Refining a minibinder against an archaeal ABC transporter ATPase

The target is the ATPase component of an archaeal ABC-type multidrug transport system.

Target sequence: MLGPNGAGKTTFINILVGLVRKSGGTARVFGHDVEDDYRQTRDAIGLAPQEFNVDRFFPIREVLEHKAGYHGVPANEAADRADEVLKQVGIYDKRDTRFDWLSGGMKRRFLLARALITDPDLLILDEPTAGVDVQLRRDLWDLVTDLNEQGKTILLTTHYIEEAERLCDEVAILDSGQVRTVATPAELKDRGTDRIVVELRSPPATLPDLLSDDDRVEAVELDGHQLTVTARNGGLVAPNLVRELDRADIEIVDLEITRTSLEEIFVELTSSDETGNDIDSDDEATGDTGEGDDTDQPREEQQVAPDGGQR

Starting binder: MSRPEEFAAKIAAALAEALGPEEFSRFMRSVEEEKEKESEPPLYDIFMRRFKELIRELLRRSQ

Predicted complex (target, then binder):
Amino acid sequence: MLGPNGAGKTTFINILVGLVRKSGGTARVFGHDVEDDYRQTRDAIGLAPQEFNVDRFFPIREVLEHKAGYHGVPANEAADRADEVLKQVGIYDKRDTRFDWLSGGMKRRFLLARALITDPDLLILDEPTAGVDVQLRRDLWDLVTDLNEQGKTILLTTHYIEEAERLCDEVAILDSGQVRTVATPAELKDRGTDRIVVELRSPPATLPDLLSDDDRVEAVELDGHQLTVTARNGGLVAPNLVRELDRADIEIVDLEITRTSLEEIFVELTSSDETGNDIDSDDEATGDTGEGDDTDQPREEQQVAPDGGQR
Amino acid sequence: MSRPEEFAAKIAAALAEALGPEEFSRFMRSVEEEKEKESEPPLYDIFMRRFKELIRELLRRSQ
Repeated sequence: MLGPNGAGKTTFINILVGLVRKSGGTARVFGHDVEDDYRQTRDAIGLAPQEFNVDRFFPIREVLEHKAGYHGVPANEAADRADEVLKQVGIYDKRDTRFDWLSGGMKRRFLLARALITDPDLLILDEPTAGVDVQLRRDLWDLVTDLNEQGKTILLTTHYIEEAERLCDEVAILDSGQVRTVATPAELKDRGTDRIVVELRSPPATLPDLLSDDDRVEAVELDGHQLTVTARNGGLVAPNLVRELDRADIEIVDLEITRTSLEEIFVELTSSDETGNDIDSDDEATGDTGEGDDTDQPREEQQVAPDGGQR
Repeated sequence: MSRPEEFAAKIAAALAEALGPEEFSRFMRSVEEEKEKESEPPLYDIFMRRFKELIRELLRRSQ
């Protein structure tokens, strides 16, 4: 049994979005048939990394033309394809703008356009809406959904349950190369809870029967001056909690709502399943950064420092 | 098939479709060779680990 150290460490989470569909022949995996009747090149895979690793000084249309040309698209077709993908992601009017001058949301759209330049069958998106505000995130989700509906298979990583809920048919939670659970977004969302932590001026002698009619509430605990309510949708629960404490004449000194992260959900699941699956530090023992650092950082583990890669 | 196996099989189907037979066979052989070395983890865990490494390599190449 692993001690608390393995259970409390930051873990890397990968979540799949999109439907995998059989459409032709079959190959065998895990004793089951898998289809393999397709293209012979990596051009059929489009990749959108989390980190912005883009030539910042050229207009984005020219960056796309170069990428298409690198993959063997003739020059006249490369220009047309660049315009097509820029229109598809809704930033064609920025085609002569340098990448660095794009807004954060437009930068994300450009990464999608770049991933689409070869018209791939499989898109792999690494944290596609990380660092994007709520409205731009929703617009990007709609775009990803549209691409899937056009027949593209989409795999994405995310640590946001809402993103997985919006985009994914199924999600897998991975920790150090181990699949901890596979669930639908609805099942994962049901595990995501908020903590409402209330500091009280004086601990009451007995805990009143708080929030008994609210089925979003999973636990109410009092430890000295600190009342902790574990609930789904803590922002909806907290006002009622405040009203009930006021009715009970219990004075509040401070109140904080803390959302449970996907990492915390994963840790909780592992703690509940103490059945012999060790949480080792495989990802960190290999000198990699399994905590979601998939960027092409110059001094990172990604290439295991070839002698010339010192920079 | 367990749920993790079904999930991994869906990824494998997408890779077979996208990579072509030679690259897909090499990838699956690497999974099988790793499984022979690490007998305790289920095959789907080893598959997902090798898949993550494949994606990292493809990201480096795509620059």

All structures here, and all verdicts on whether a substitution helps, harms or leaves binding alone, are computed rather than measured.

1. In the binder's first helix, E5 only grazes the target's F30. What does E5->F do by offering it an aromatic partner? It is predicted to weaken binding, so the starting design stays. The variant cannot be placed reliably on the target, which leaves the cause uncertain. Aromatic rings can pair well, but they need suitable space and orientation, which this position may lack.

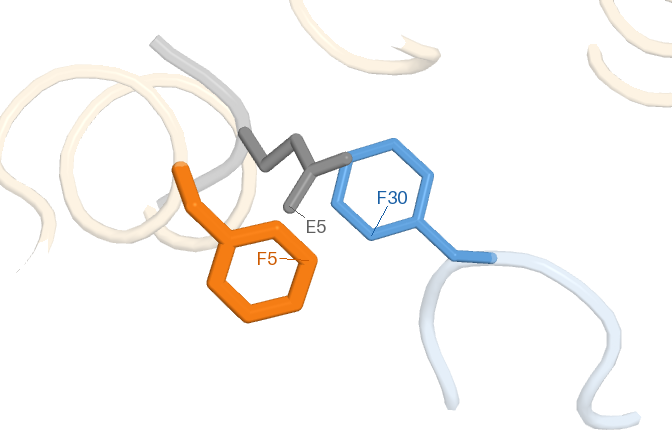
E5->F near the target's F30, with the old side chain gray, the new one orange and the target's residues blue. The close-ups each come from a single predicted structure, whose polar contacts are dashed; the text counts only contacts that most of the models share.

2. Near the end of the binder's third helix, S62 makes a backbone hydrogen bond to the target's K67. How does S62->D fare? It ranks higher and becomes the best design so far. The binder shifts, and D62 forms a salt bridge with that lysine. The gain probably comes from giving the target's positive charge a negative partner.

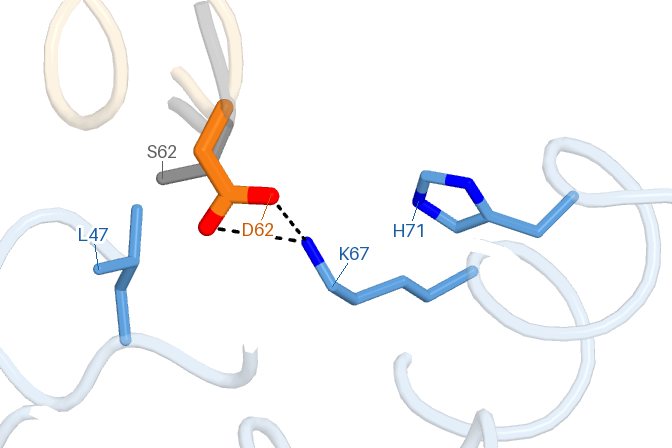
S62->D with the target's L47, K67 and H71.

3. A8, in the binder's first helix, rests against the target's F30. What follows from enlarging it with A8->Y? The result is expected to be a much weaker binder, and alanine stays. No dependable bound arrangement emerges. A plausible reading is that a methyl group fits here, whereas a tyrosine ring would push the helix away from the target.

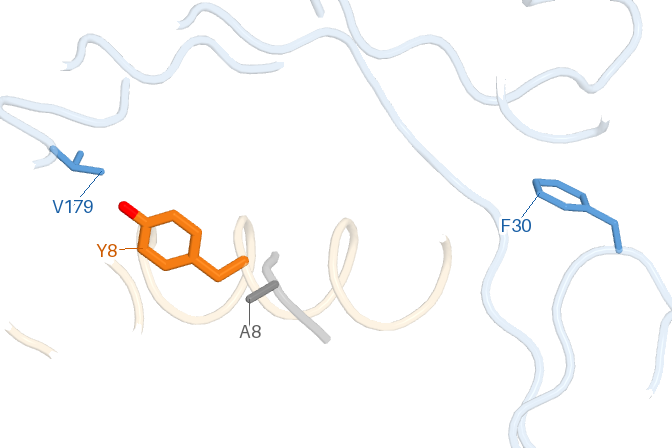
A8->Y with the target's F30 and V179.

4. R56, in the binder's third helix, has no lasting contact with the target. Does R56->K, which keeps the positive charge, make a difference? It is computed to be unfavorable and is dropped. Lysine finds no steady partner either, but the binder moves and its A14 loses contact with the target's L122. The cost may therefore be indirect, arising from how the whole binder sits.

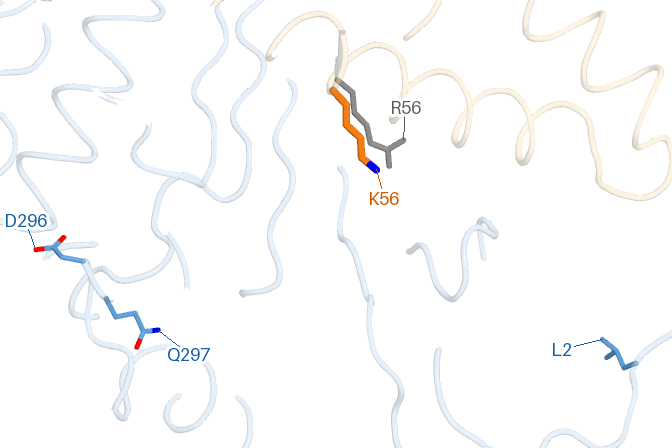
R56->K with the target's L2, D296 and Q297.

5. Further along that helix, L59 lies against the target's L47 and P49. What happens with L59->M? This step is predicted to stabilize the complex and is carried forward alongside D62. M59 keeps the old partners and adds the target's A48. As the binder resettles, its M48 meets the target's V179 and its D62 meets the target's L47. Longer and more flexible than leucine, methionine probably follows this nonpolar surface more closely.

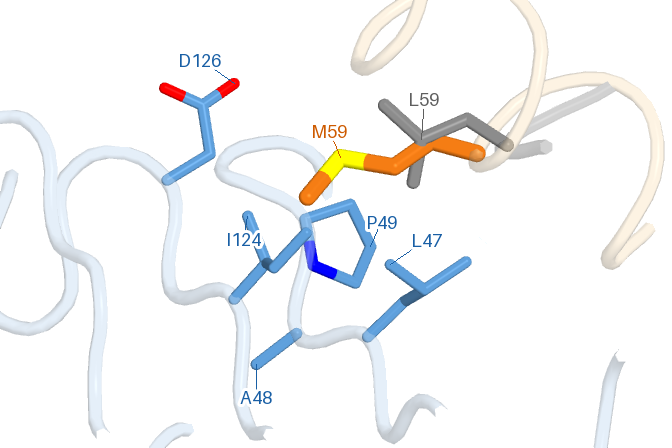
L59->M with the target's L47, A48, P49, I124 and D126.

6. E17, in the binder's first helix, has no regular partner on the target. What does reversing its charge with E17->R achieve? The design ranks about the same, so glutamate is retained. In a shifted complex, R17 touches the target's D37, and the binder's F51 reaches the target's I124. No salt bridge appears despite the opposite charges, and the added contacts seem to bring little net benefit.

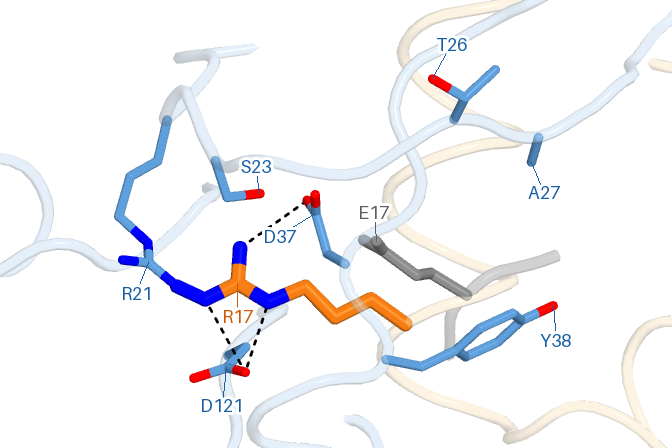
E17->R with nearby target residues, including R21, D37 and Y38.

7. S25 sits in the binder's second helix without a steady target contact. Does the helix-favoring substitution S25->A matter? Predicted binding is essentially unchanged, and serine stays. The binder's placement changes, but alanine does not engage the target either, which may explain the lack of effect.

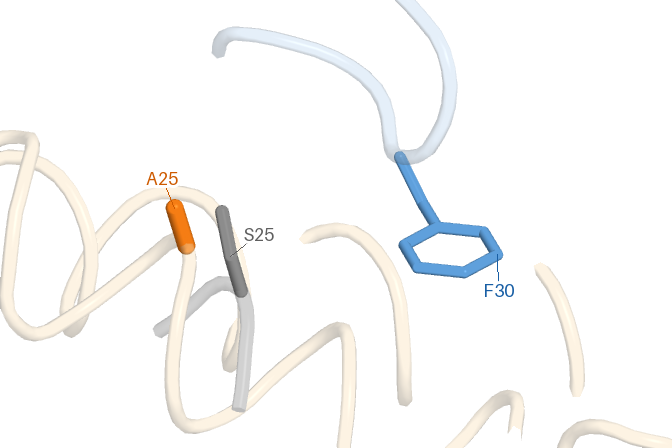
S25->A with the target's F30.

8. E22, in the same helix, also lacks a consistent target partner. What comes of removing its charge with E22->Q? The step is computed to be neutral and is not kept. Although the binder shifts, glutamine gains no lasting contact, suggesting that this charge matters little to the interface.

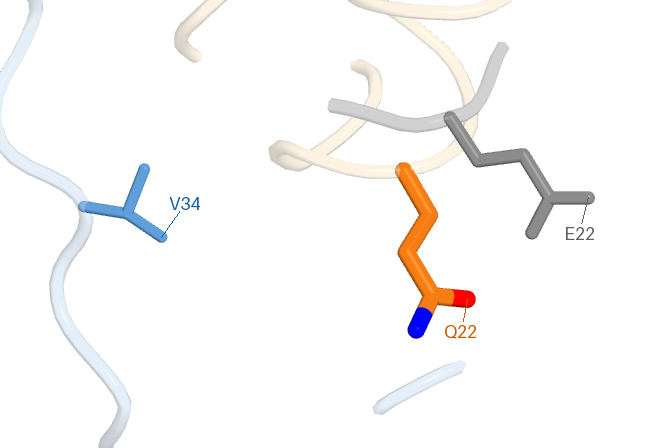
E22->Q with the target's V34.

9. L58, in the binder's third helix, brushes the target's I45 and L47. How does the complex respond to L58->R? The substitution is predicted to destabilize it severely, so leucine remains. The variant has no trustworthy position on the target. Arginine probably brings a charge into nonpolar surroundings, or disturbs the binder's own packing. A light contact does not mean that a position accepts anything.

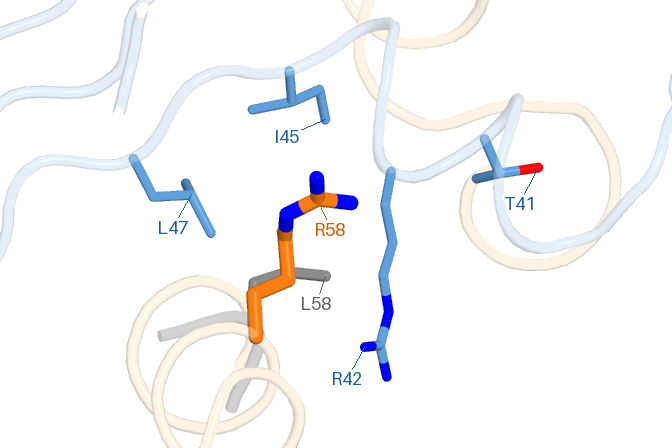
L58->R, with the variant overlaid on the earlier design's pose, beside the target's T41, R42, I45 and L47.

10. F24, in the binder's second helix, makes no persistent target contact. What is the effect of adding a hydroxyl through F24->Y? The variant is expected to bind about as well as the best design so far, which stays unchanged. The binder adjusts its position, but the hydroxyl apparently finds nothing on the target to hold.

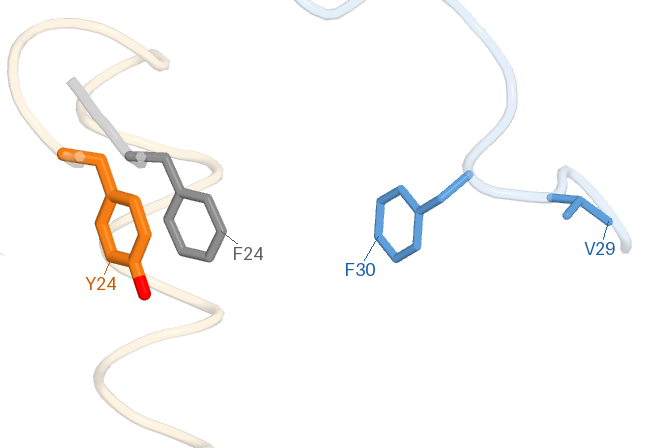
F24->Y with the target's V29 and F30.

11. I55, in the binder's third helix, leans on I124 in a target strand. Where does the smaller, polar side chain of I55->S leave the design? It ranks far lower and is discarded. No reliable complex is predicted. Serine likely removes needed hydrophobic bulk and leaves a hydroxyl facing a side chain that cannot hydrogen-bond with it.

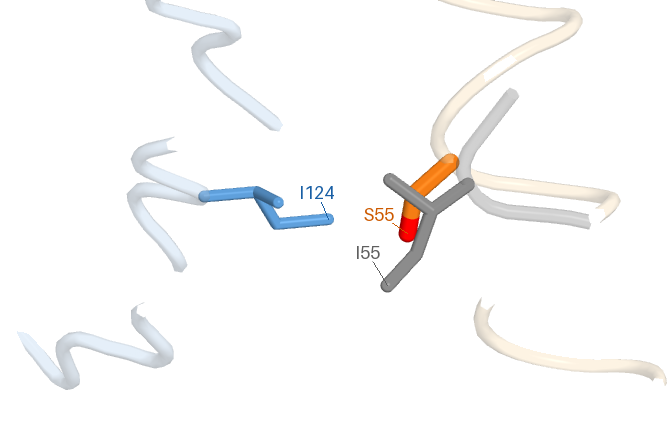
I55->S with the target's I124.

12. A14, in the binder's first helix, touches the target's L122. What happens when it grows through A14->L? This is predicted to strengthen binding, and L14 joins M59 and D62 in the best design so far. Leucine spans L122, T153 and L155 on the target's strands. The binder shifts, so that its I11 leaves the target's L155 and its A18 leaves the target's A44 and L122. Filling the space beyond alanine's reach seems to outweigh those losses.

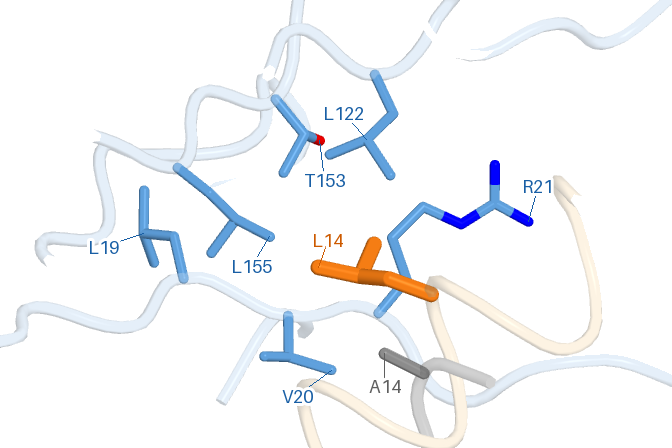
A14->L with nearby target residues, including L122, T153 and L155.

13. Y44, early in the binder's third helix, sits against the target's V179. What does removing its hydroxyl with Y44->F do? A weaker binder is expected, so tyrosine is kept. The binder moves, yet F44 still meets the same valine, so the contacts do not explain the loss.

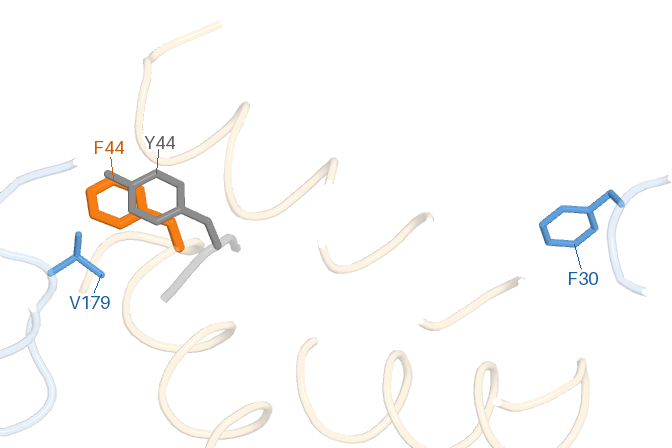
Y44->F with the target's F30 and V179.

14. S39 lies in the loop between the binder's second and third helices, with no stable target contact. Does restricting its backbone with S39->P alter the outcome? The ranking hardly changes, and serine stays. Proline gains no target partner as the binder repositions, so stiffness here appears to matter little.

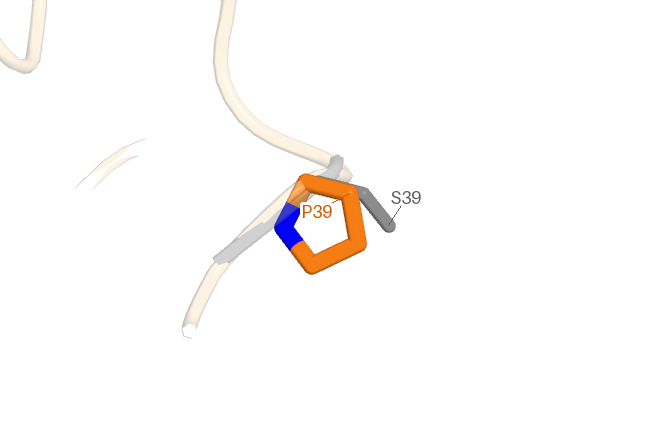
S39->P, with the old binder overlaid on the new pose and no target residue close enough to draw.

15. K37, late in the binder's second helix, has no sustained contact with the target. How does K37->R compare? It is predicted to leave binding much as it was and is not adopted. The binder shifts without arginine engaging the target, so either positive side chain seems to serve.

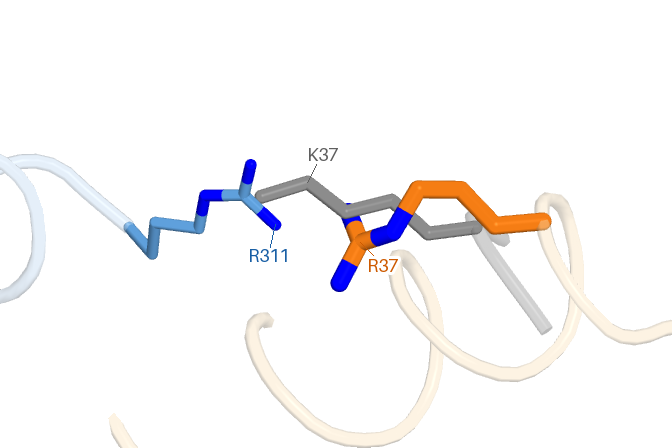
K37->R with the target's R311.

16. F51, in the binder's third helix, now only skims the target's L155. What results from trading its ring for a branched side chain with F51->L? The computed effect is neutral, and phenylalanine remains. L51 has no steady target contact, but the binder moves and its I11 regains the target's L155. That contact may offset whatever the ring contributes.

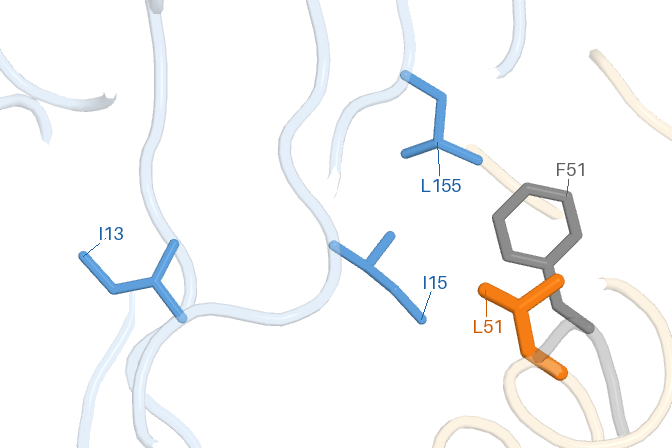
F51->L with the target's I13, I15 and L155.

The best design overall carries A14->L + L59->M + S62->D. It ranks far higher than the starting binder, and its interface is predicted with confidence.

Final binder: MSRPEEFAAKIAALLAEALGPEEFSRFMRSVEEEKEKESEPPLYDIFMRRFKELIRELMRRDQ

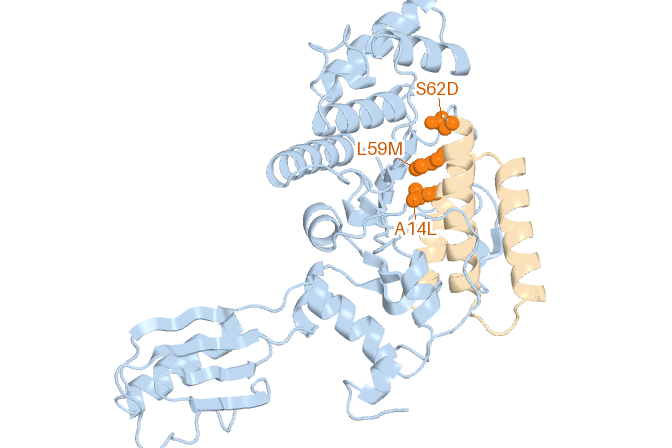
The whole final complex, with the target pale blue, the binder pale orange and the side chains from A14->L + L59->M + S62->D as orange spheres.

Against this target, the predictions favor a binder whose first and third helices present well-fitted nonpolar side chains. Binder position 14 favors leucine over alanine, reaching the target's L122, T153 and L155. Position 59 favors methionine along the target's L47, A48 and P49. Position 55 appears to need hydrophobic bulk against the target's I124, while position 8 suits a small side chain against the target's F30. At position 44, tyrosine is preferred to phenylalanine beside the target's V179.

The predictions also favor complementary charge, with aspartate at binder position 62 facing the target's K67. Other modelled contacts are untested by substitution. The binder's R3 forms salt bridges with the target's E170 and E187, and its K10 also pairs with that E170. Its F7 nestles among target residues including L16, V17 and V182, its L43 and F47 meet the target's F30, and its D45 hydrogen-bonds to the backbone of the target's V179.

The predictions argue against large aromatic residues at binder positions 5 and 8, a small polar residue at 55, arginine at 58 and even the conservative lysine at 56. The substitutions tried in the second helix and the following loop make little difference. Every predicted gain comes at a position that already touches the target, from a side chain that seems better matched to the shape or charge opposite it.